# Swaps in a minibinder against a TipAS domain protein

The target is the TipAS antibiotic-recognition domain-containing protein from *Lactococcus chungangensis*.

Target sequence: MQRSYLLYEKERLTMLLDTLERSVQDMKGSSTMTQAEKFKGFDFTKENPYENEAKERFGTKAIAQTKEKIDSLSNDGKQKISDQMNQLFHDLAKLKDEKPTATITQAAIANMYHTFNDTLGYHYTLEAFAGLGQMYVQDERFTENLRQYGEGFPEFLAVAMTYYAQKV

Starting binder: SNMTREELLLAAAILAVKYDHSTDPEERERIRAQARAILDEFRSQMAGMLGSPGYLFEIYQKISAEL

The two are predicted to dock like this:
Amino acid sequence: MQRSYLLYEKERLTMLLDTLERSVQDMKGSSTMTQAEKFKGFDFTKENPYENEAKERFGTKAIAQTKEKIDSLSNDGKQKISDQMNQLFHDLAKLKDEKPTATITQAAIANMYHTFNDTLGYHYTLEAFAGLGQMYVQDERFTENLRQYGEGFPEFLAVAMTYYAQKV
Amino acid sequence: SNMTREELLLAAAILAVKYDHSTDPEERERIRAQARAILDEFRSQMAGMLGSPGYLFEIYQKISAEL
């Protein structure tokens, strides 16, 4: 029994290592790992000693609890959130040529922050909100999506959101 | 992709703990690469919405900082 379990665990670790090697090749060759390759070696149906430490260290227990709530949203509810986000960014883009620190800009960013937290229920801390603004300019997929609203918009938001979060 | 944002972060969190416990440089790099690929997919899913629930983004940041 113990030998059989140890051989099973060795096979699982071997499969995980193979998955990791392919991930490195994908990064070098501009290929993407498949979902099967990314999760090869994982068995979410079994207790994992690293899982309990991960829950305590990163707070992932909240993910399992909140996932059930998020999955209960109707298609209409999900579409309404998407429409609200699109309108919010459209309205923010009207200010993209203003100074990010101007009173009118900061009032609009405050509205963005409160829309995220009070209307959408996203519960951003100010620090996380500034971090999102930084991702807008650090990840080209975010940046390209925001440039649809106008040249310079991602950079405008990053500065304006950072300034908002740091108010003194 | 069939994996949800939540499933991606749960898997990446496990890999980050394994990374922290590993002392073999080759194993560490292999774990890091898999975790980074999973976190990259999380970012890709978020870019279409230009945002996410804040608690997911905070968890992502904590995991990413350990890699």

All structures and binding effects here are computed, not measured, and may be mistaken.

## V17R and I31V

Q: What follows from V17R in binder helix 1 and I31V in helix 2?

A: The pair is predicted to be neutral, so the starting design remains the baseline. Arg17 keeps valine's packing against target Tyr50, Glu53 and Ala54, reaches Phe58 and forms a salt bridge with Glu53. Possibly offsetting this, it sits beside the like-charged target Arg57, which loses its bridge to binder Asp20. Position 31 makes no lasting contact either way.

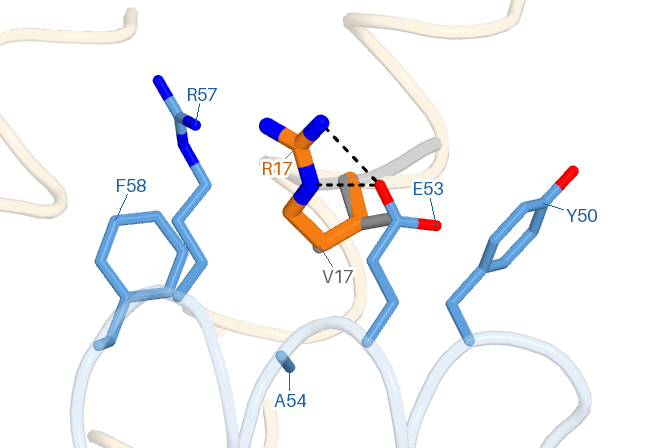
V17R, with the old side chain gray, the new one orange, and target Tyr50, Glu53, Ala54, Arg57 and Phe58 blue. Dashes in these pictures mark polar contacts in a single prediction; the text goes by what most predictions agree on, which may be fewer bonds.

## S44D, S52A and F57L

Q: How does the binder fare with S44D in helix 2, S52A in the following loop and F57L in helix 3?

A: This variant is predicted to be deleterious. Asp44 adds a salt bridge to target Arg141, and Ala52 keeps the backbone hydrogen bond to target Tyr124. The likely cost is Leu57, which retains target Leu132 and Met135 but loses the ring's contacts with Tyr124 and Gly131.

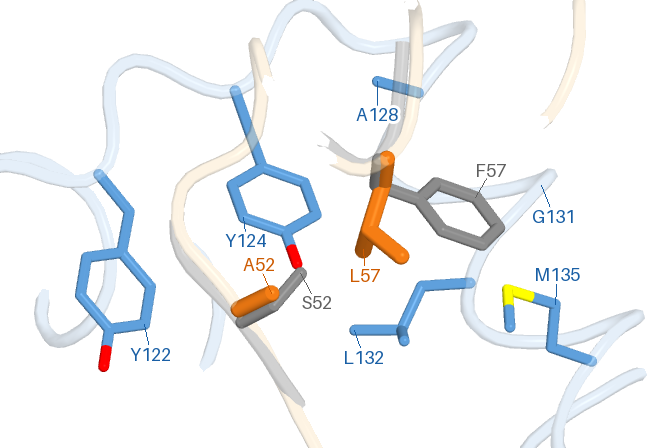
F57L and S52A beside target Tyr124, Gly131, Leu132 and Met135.

## R5Y and F57I

Q: What about R5Y in helix 1 together with F57I?

A: The combination is predicted to be damaging. Ile57 holds target Tyr124 and Leu132 but loses Gly131 and Met135, again suggesting that a smaller aliphatic group cannot cover this patch. Tyr5 gives up only a faint contact with target Ile70.

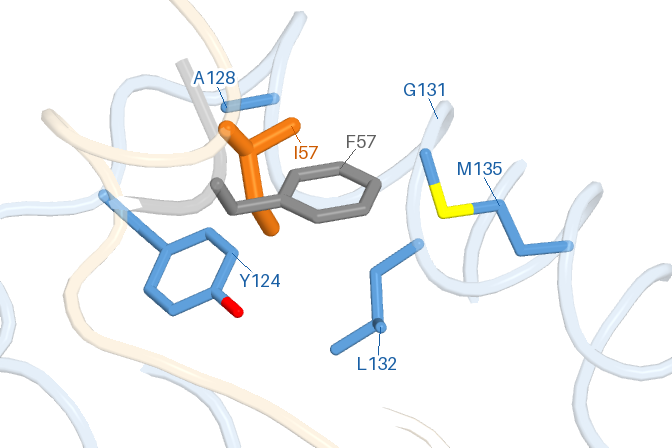
F57I among target Tyr124, Gly131, Leu132 and Met135.

## K18V and S52Y

Q: What do K18V in helix 1 and S52Y in the loop do?

A: They are predicted to be strongly deleterious. Val18, like lysine, rests on target Tyr50. Tyr52 keeps its backbone bond and reaches target Leu132 and Phe142, but binder Leu8 and Leu15 lose target Phe39 and Phe42, respectively. The bulky ring may disturb how the binder sits, though neither swap is tested alone.

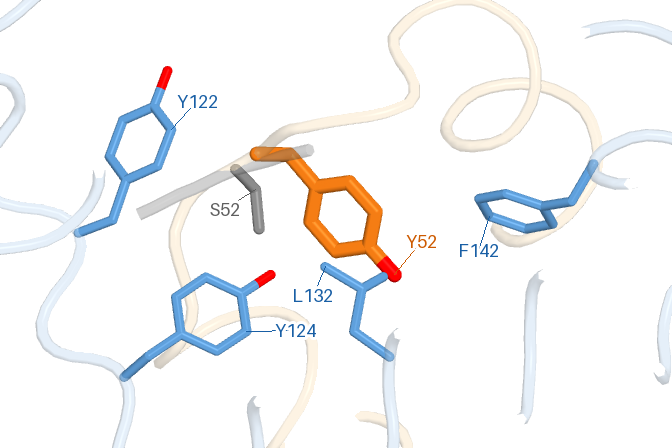
S52Y with target Tyr122, Tyr124, Leu132 and Phe142.

## D20I and Q34R

Q: How do D20I in helix 1 and Q34R in helix 2 compare with the baseline?

A: The swaps are predicted to be tolerated, without gain. Ile20 lies against target Arg57 but cannot form aspartate's salt bridge. Arg34 loses glutamine's packing and hydrogen bond with target Lys38 and only grazes Leu20. These polar links appear dispensable.

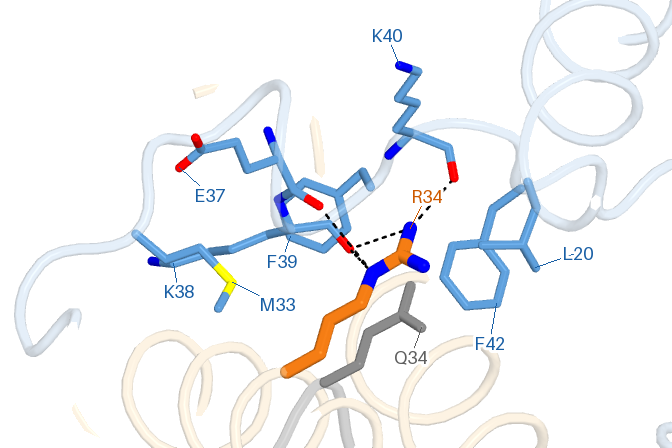
Q34R near target Leu20, Lys38 and Phe39.

## L8K and E41K

Q: What happens with two new lysines, L8K in helix 1 and E41K in helix 2?

A: The change is predicted to be damaging. Neither lysine engages the target steadily. Leu8's hydrophobic contact with target Phe39 disappears, as do Glu41's hydrogen bond to target Gln35 and salt bridge to Lys38. Either swap could be responsible.

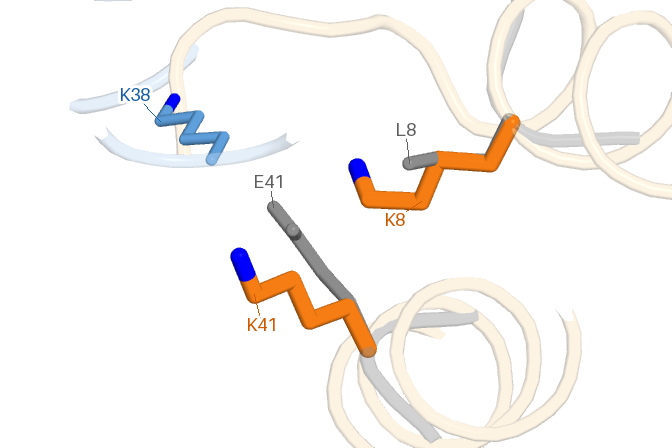
E41K and L8K with target Lys38, the old binder laid onto the new pose.

## L9A and L10E

Q: What is the effect of the adjacent helix 1 swaps L9A and L10E?

A: Together they are predicted to be severely damaging, and the binder can no longer be placed reliably. In the baseline, Leu9 brushes target Ile63, while Leu10 nestles against target Thr60 and Ile63. Burying a charge there is a plausible cause, but the new contacts are unknown.

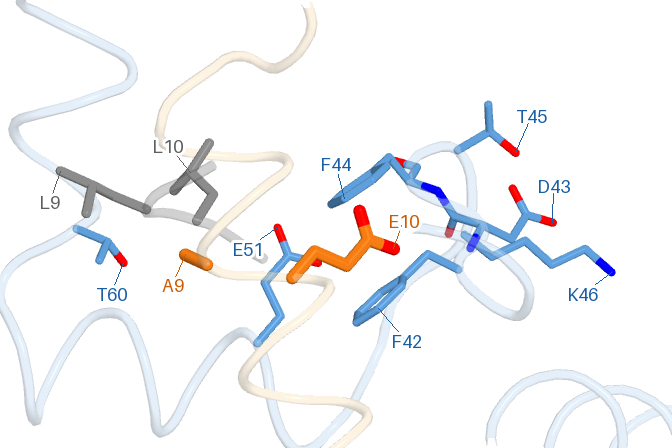
L9A and L10E laid onto the earlier pose, near target Phe42, Phe44, Glu51 and Thr60.

## S52A and Y55H

Q: What if S52A accompanies Y55H in helix 3?

A: The result is predicted to be neutral, and the baseline stands. His55 hydrogen-bonds to target Thr66 but loses tyrosine's contact with target Ile63, perhaps an even trade. Ala52 preserves the backbone bond to target Tyr124, which needs no serine hydroxyl.

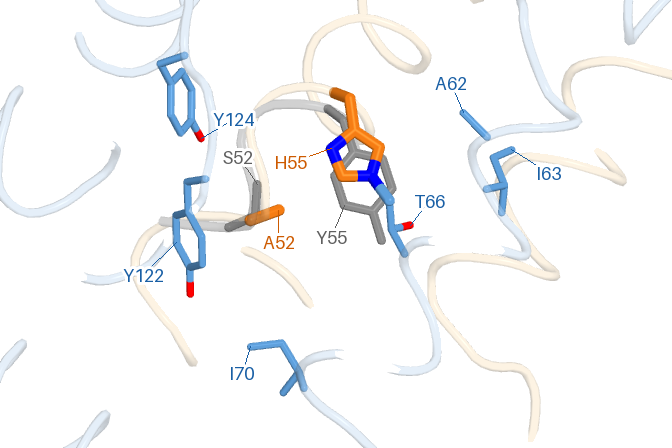
Y55H and S52A with target Ile63, Thr66 and Tyr124.

## I38A, Y55H and I59A

Q: How does Y55H fare alongside I38A in helix 2 and I59A in helix 3?

A: The trio is predicted to be beneficial and becomes the baseline. His55 contacts target Ala62, Ile63 and Thr66, hydrogen-bonding to the last. Ala38 releases target Lys38 and Phe39, and Ala59 loses most of isoleucine's packing around target Thr60 and Ile63. Binder Glu7 gains a salt bridge to target Lys67. Smaller side chains may let the helices settle better, though the two alanines' effects cannot be separated.

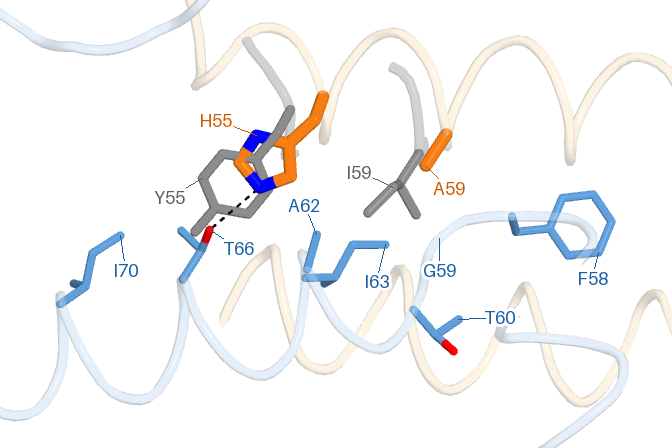
Y55H and I59A beside target Phe58, Thr60, Ala62, Ile63 and Thr66.

## E6D and S44D

Q: What comes of E6D in helix 1 plus S44D?

A: This pairing is predicted to be deleterious. Glu6 spans target Ile63, Thr66 and Lys67, whereas the shorter Asp6 reaches only the first. The binder shifts and its Glu7 loses target Lys67, apparently outweighing Asp44's new bridge to target Arg141.

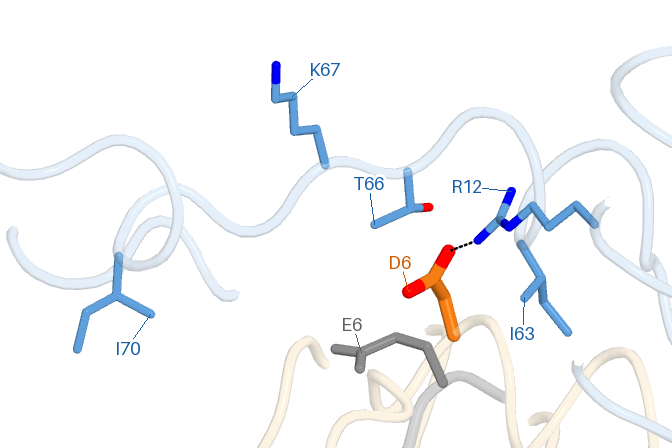
E6D near target Ile63, Thr66 and Lys67.

## R5T, L9R and A11S

Q: How does the binder respond to R5T, L9R and A11S, all in helix 1?

A: The set is predicted to be damaging. Thr5 makes no lasting contact, Arg9 adds target Thr60 to leucine's contact with target Ile63, and Ser11 newly meets target Phe44. However, binder Leu10 loses target Thr60 and binder Glu7 loses target Lys67, so the new contacts may displace more useful ones.

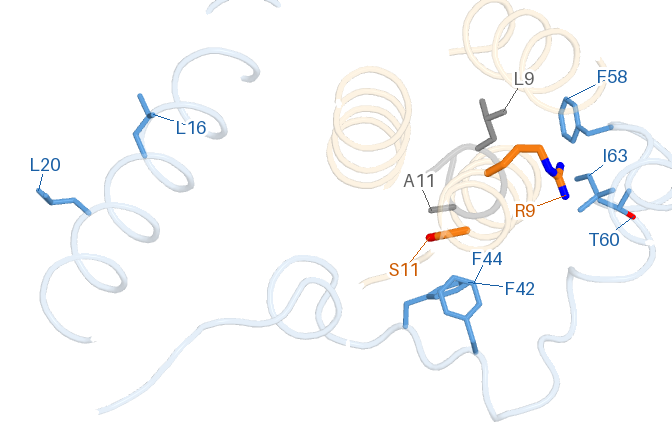
L9R and A11S with target Phe44, Thr60 and Ile63.

## E7D and A16F

Q: What about E7D and A16F, also in helix 1?

A: They are predicted to be deleterious. Asp7 keeps the salt bridge to target Lys67 but loses the packing. Phe16 extends beyond target Phe58 to Arg57, which loses its bridge to binder Glu66. Crowding by the ring is one possible explanation.

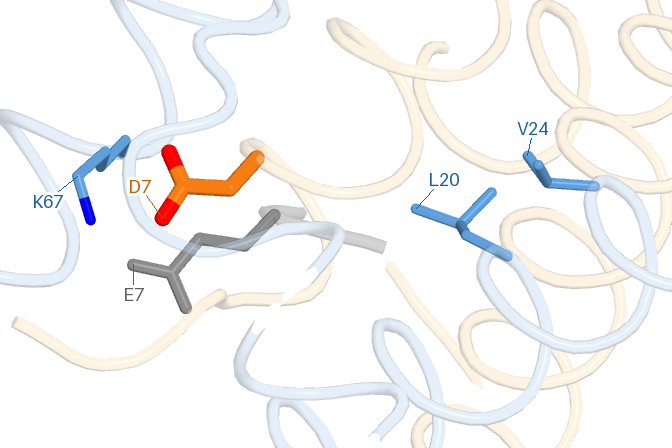
E7D with target Leu20, Val24 and Lys67.

## S44D and Q61R

Q: What happens when S44D is paired with Q61R in helix 3?

A: This variant is predicted to be advantageous, and both swaps join the baseline. Asp44 adds a salt bridge to serine's packing against target Arg141. Arg61 bridges to target Glu127, whereas glutamine had no steady partner. Complementary charges probably help, although S44D also appears in two unfavorable variants.

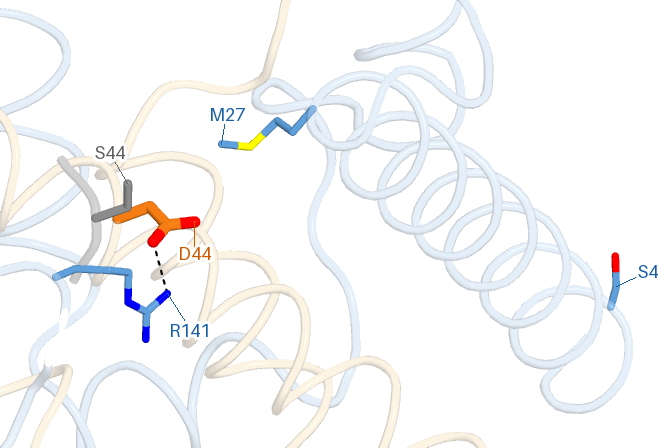
S44D beside target Arg141.

## E7D, L10I and A13S

Q: What do E7D, L10I and A13S do in helix 1?

A: The group is predicted to be neutral and is not kept. Ile10 preserves leucine's contacts with target Thr60, Ile63 and Ala64, and Ser13 still meets target Phe58. Asp7 loses the salt bridge but touches target Lys67 and Leu16, suggesting that this bridge is not essential.

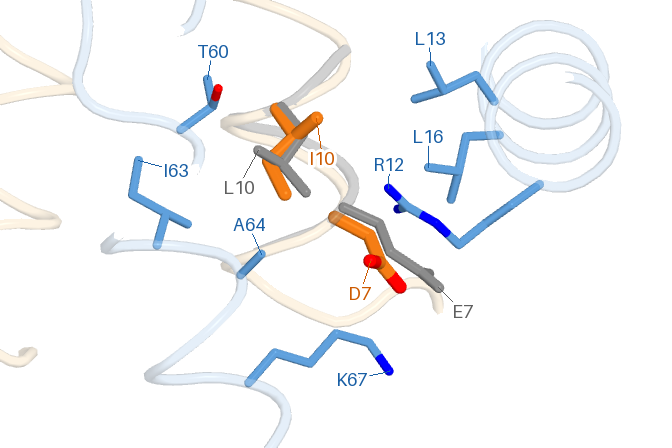
L10I and E7D among target Leu16, Thr60, Ile63, Ala64 and Lys67.

## R43L and S52A

Q: How does R43L in helix 2 fare with S52A?

A: The pair is predicted to be tolerated, leaving the baseline unchanged. Leu43 trades arginine's contact with target Met135 and bridge to Asp139 for packing against target Arg141 and Phe142. Removing a positive charge near Arg141 may balance the loss. Ala52 retains its backbone bond.

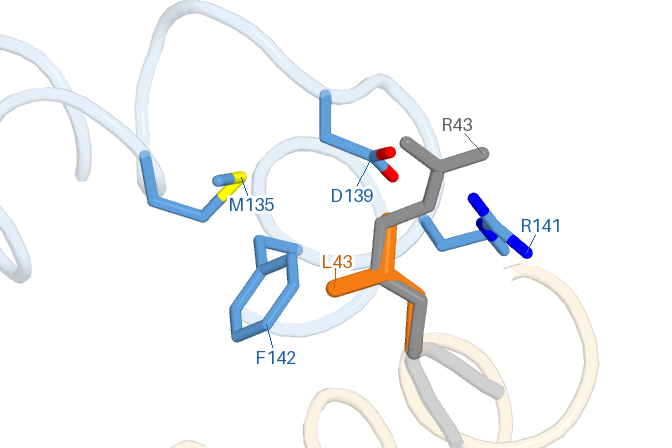
R43L with target Met135, Asp139, Arg141 and Phe142.

## R5M and R43L

Q: And how does R43L fare with R5M in helix 1?

A: The combination is predicted to be beneficial, and both swaps are kept. Leu43 again gives up target Asp139 and lies against Arg141 without charge repulsion. Met5 loses arginine's glancing contact with target Ile70. Since R43L with S52A is neutral, R5M may contribute, but the contacts do not explain how.

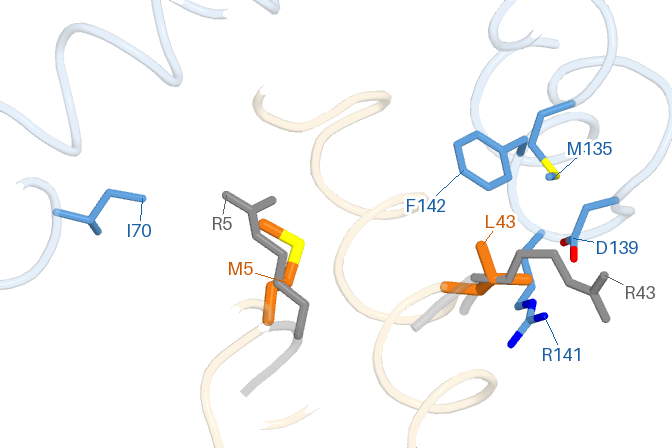
R43L and R5M with target Ile70, Asp139 and Arg141.

## What the target wants from a binder

The best design carries R5M, I38A, R43L, S44D, Y55H, I59A and Q61R. Together they are predicted to be strongly beneficial relative to the start, with a confidently modelled interface.

Final binder: SNMTMEELLLAAAILAVKYDHSTDPEERERIRAQARAALDEFLDQMAGMLGSPGHLFEAYRKISAEL

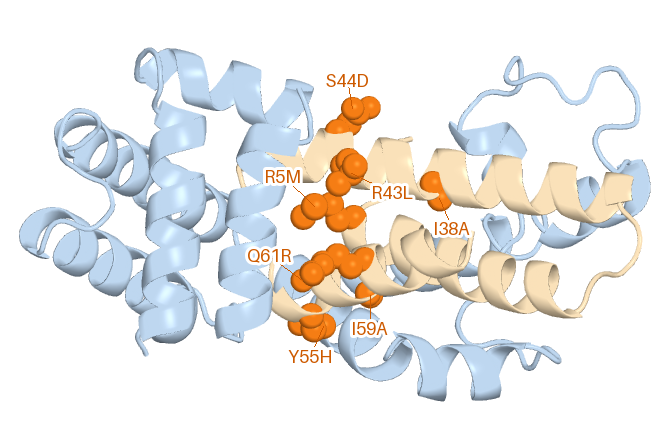
The final complex, with the target pale blue, the binder pale orange and side chains that differ from the start as orange spheres.

In binder helix 1, the predictions favor leucine or isoleucine at position 10 against target Thr60, Ile63 and Ala64, supported by binder Leu9 and the long Glu6. Binder Ala13 and Ala16 offer small side chains to target Phe58, while binder Val17 covers target Tyr50 and Ala54.

In helix 2, they favor acidic Asp40 and Asp44 and uncharged Leu43 around target Arg141. In the loop, they favor serine or alanine at position 52, whose backbone bonds to target Tyr124. Binder Leu50 meets target Phe89 and Leu146, though no swap tests it.

In helix 3, the preferred arrangement has aromatic Phe57 on target Gly131, Leu132 and Met135, and positive Arg61 opposite target Glu127. Binder His55 hydrogen-bonds to target Thr66 and is favored in combination with alanines at binder positions 38 and 59.

The predictions disfavor variants with aliphatic replacements for binder Phe57, a charge at position 10, bulky rings at 16 or 52, a shorter acid at 6, or lysines at 8 and 41. Each of these cautions is inferred from swaps made in combination.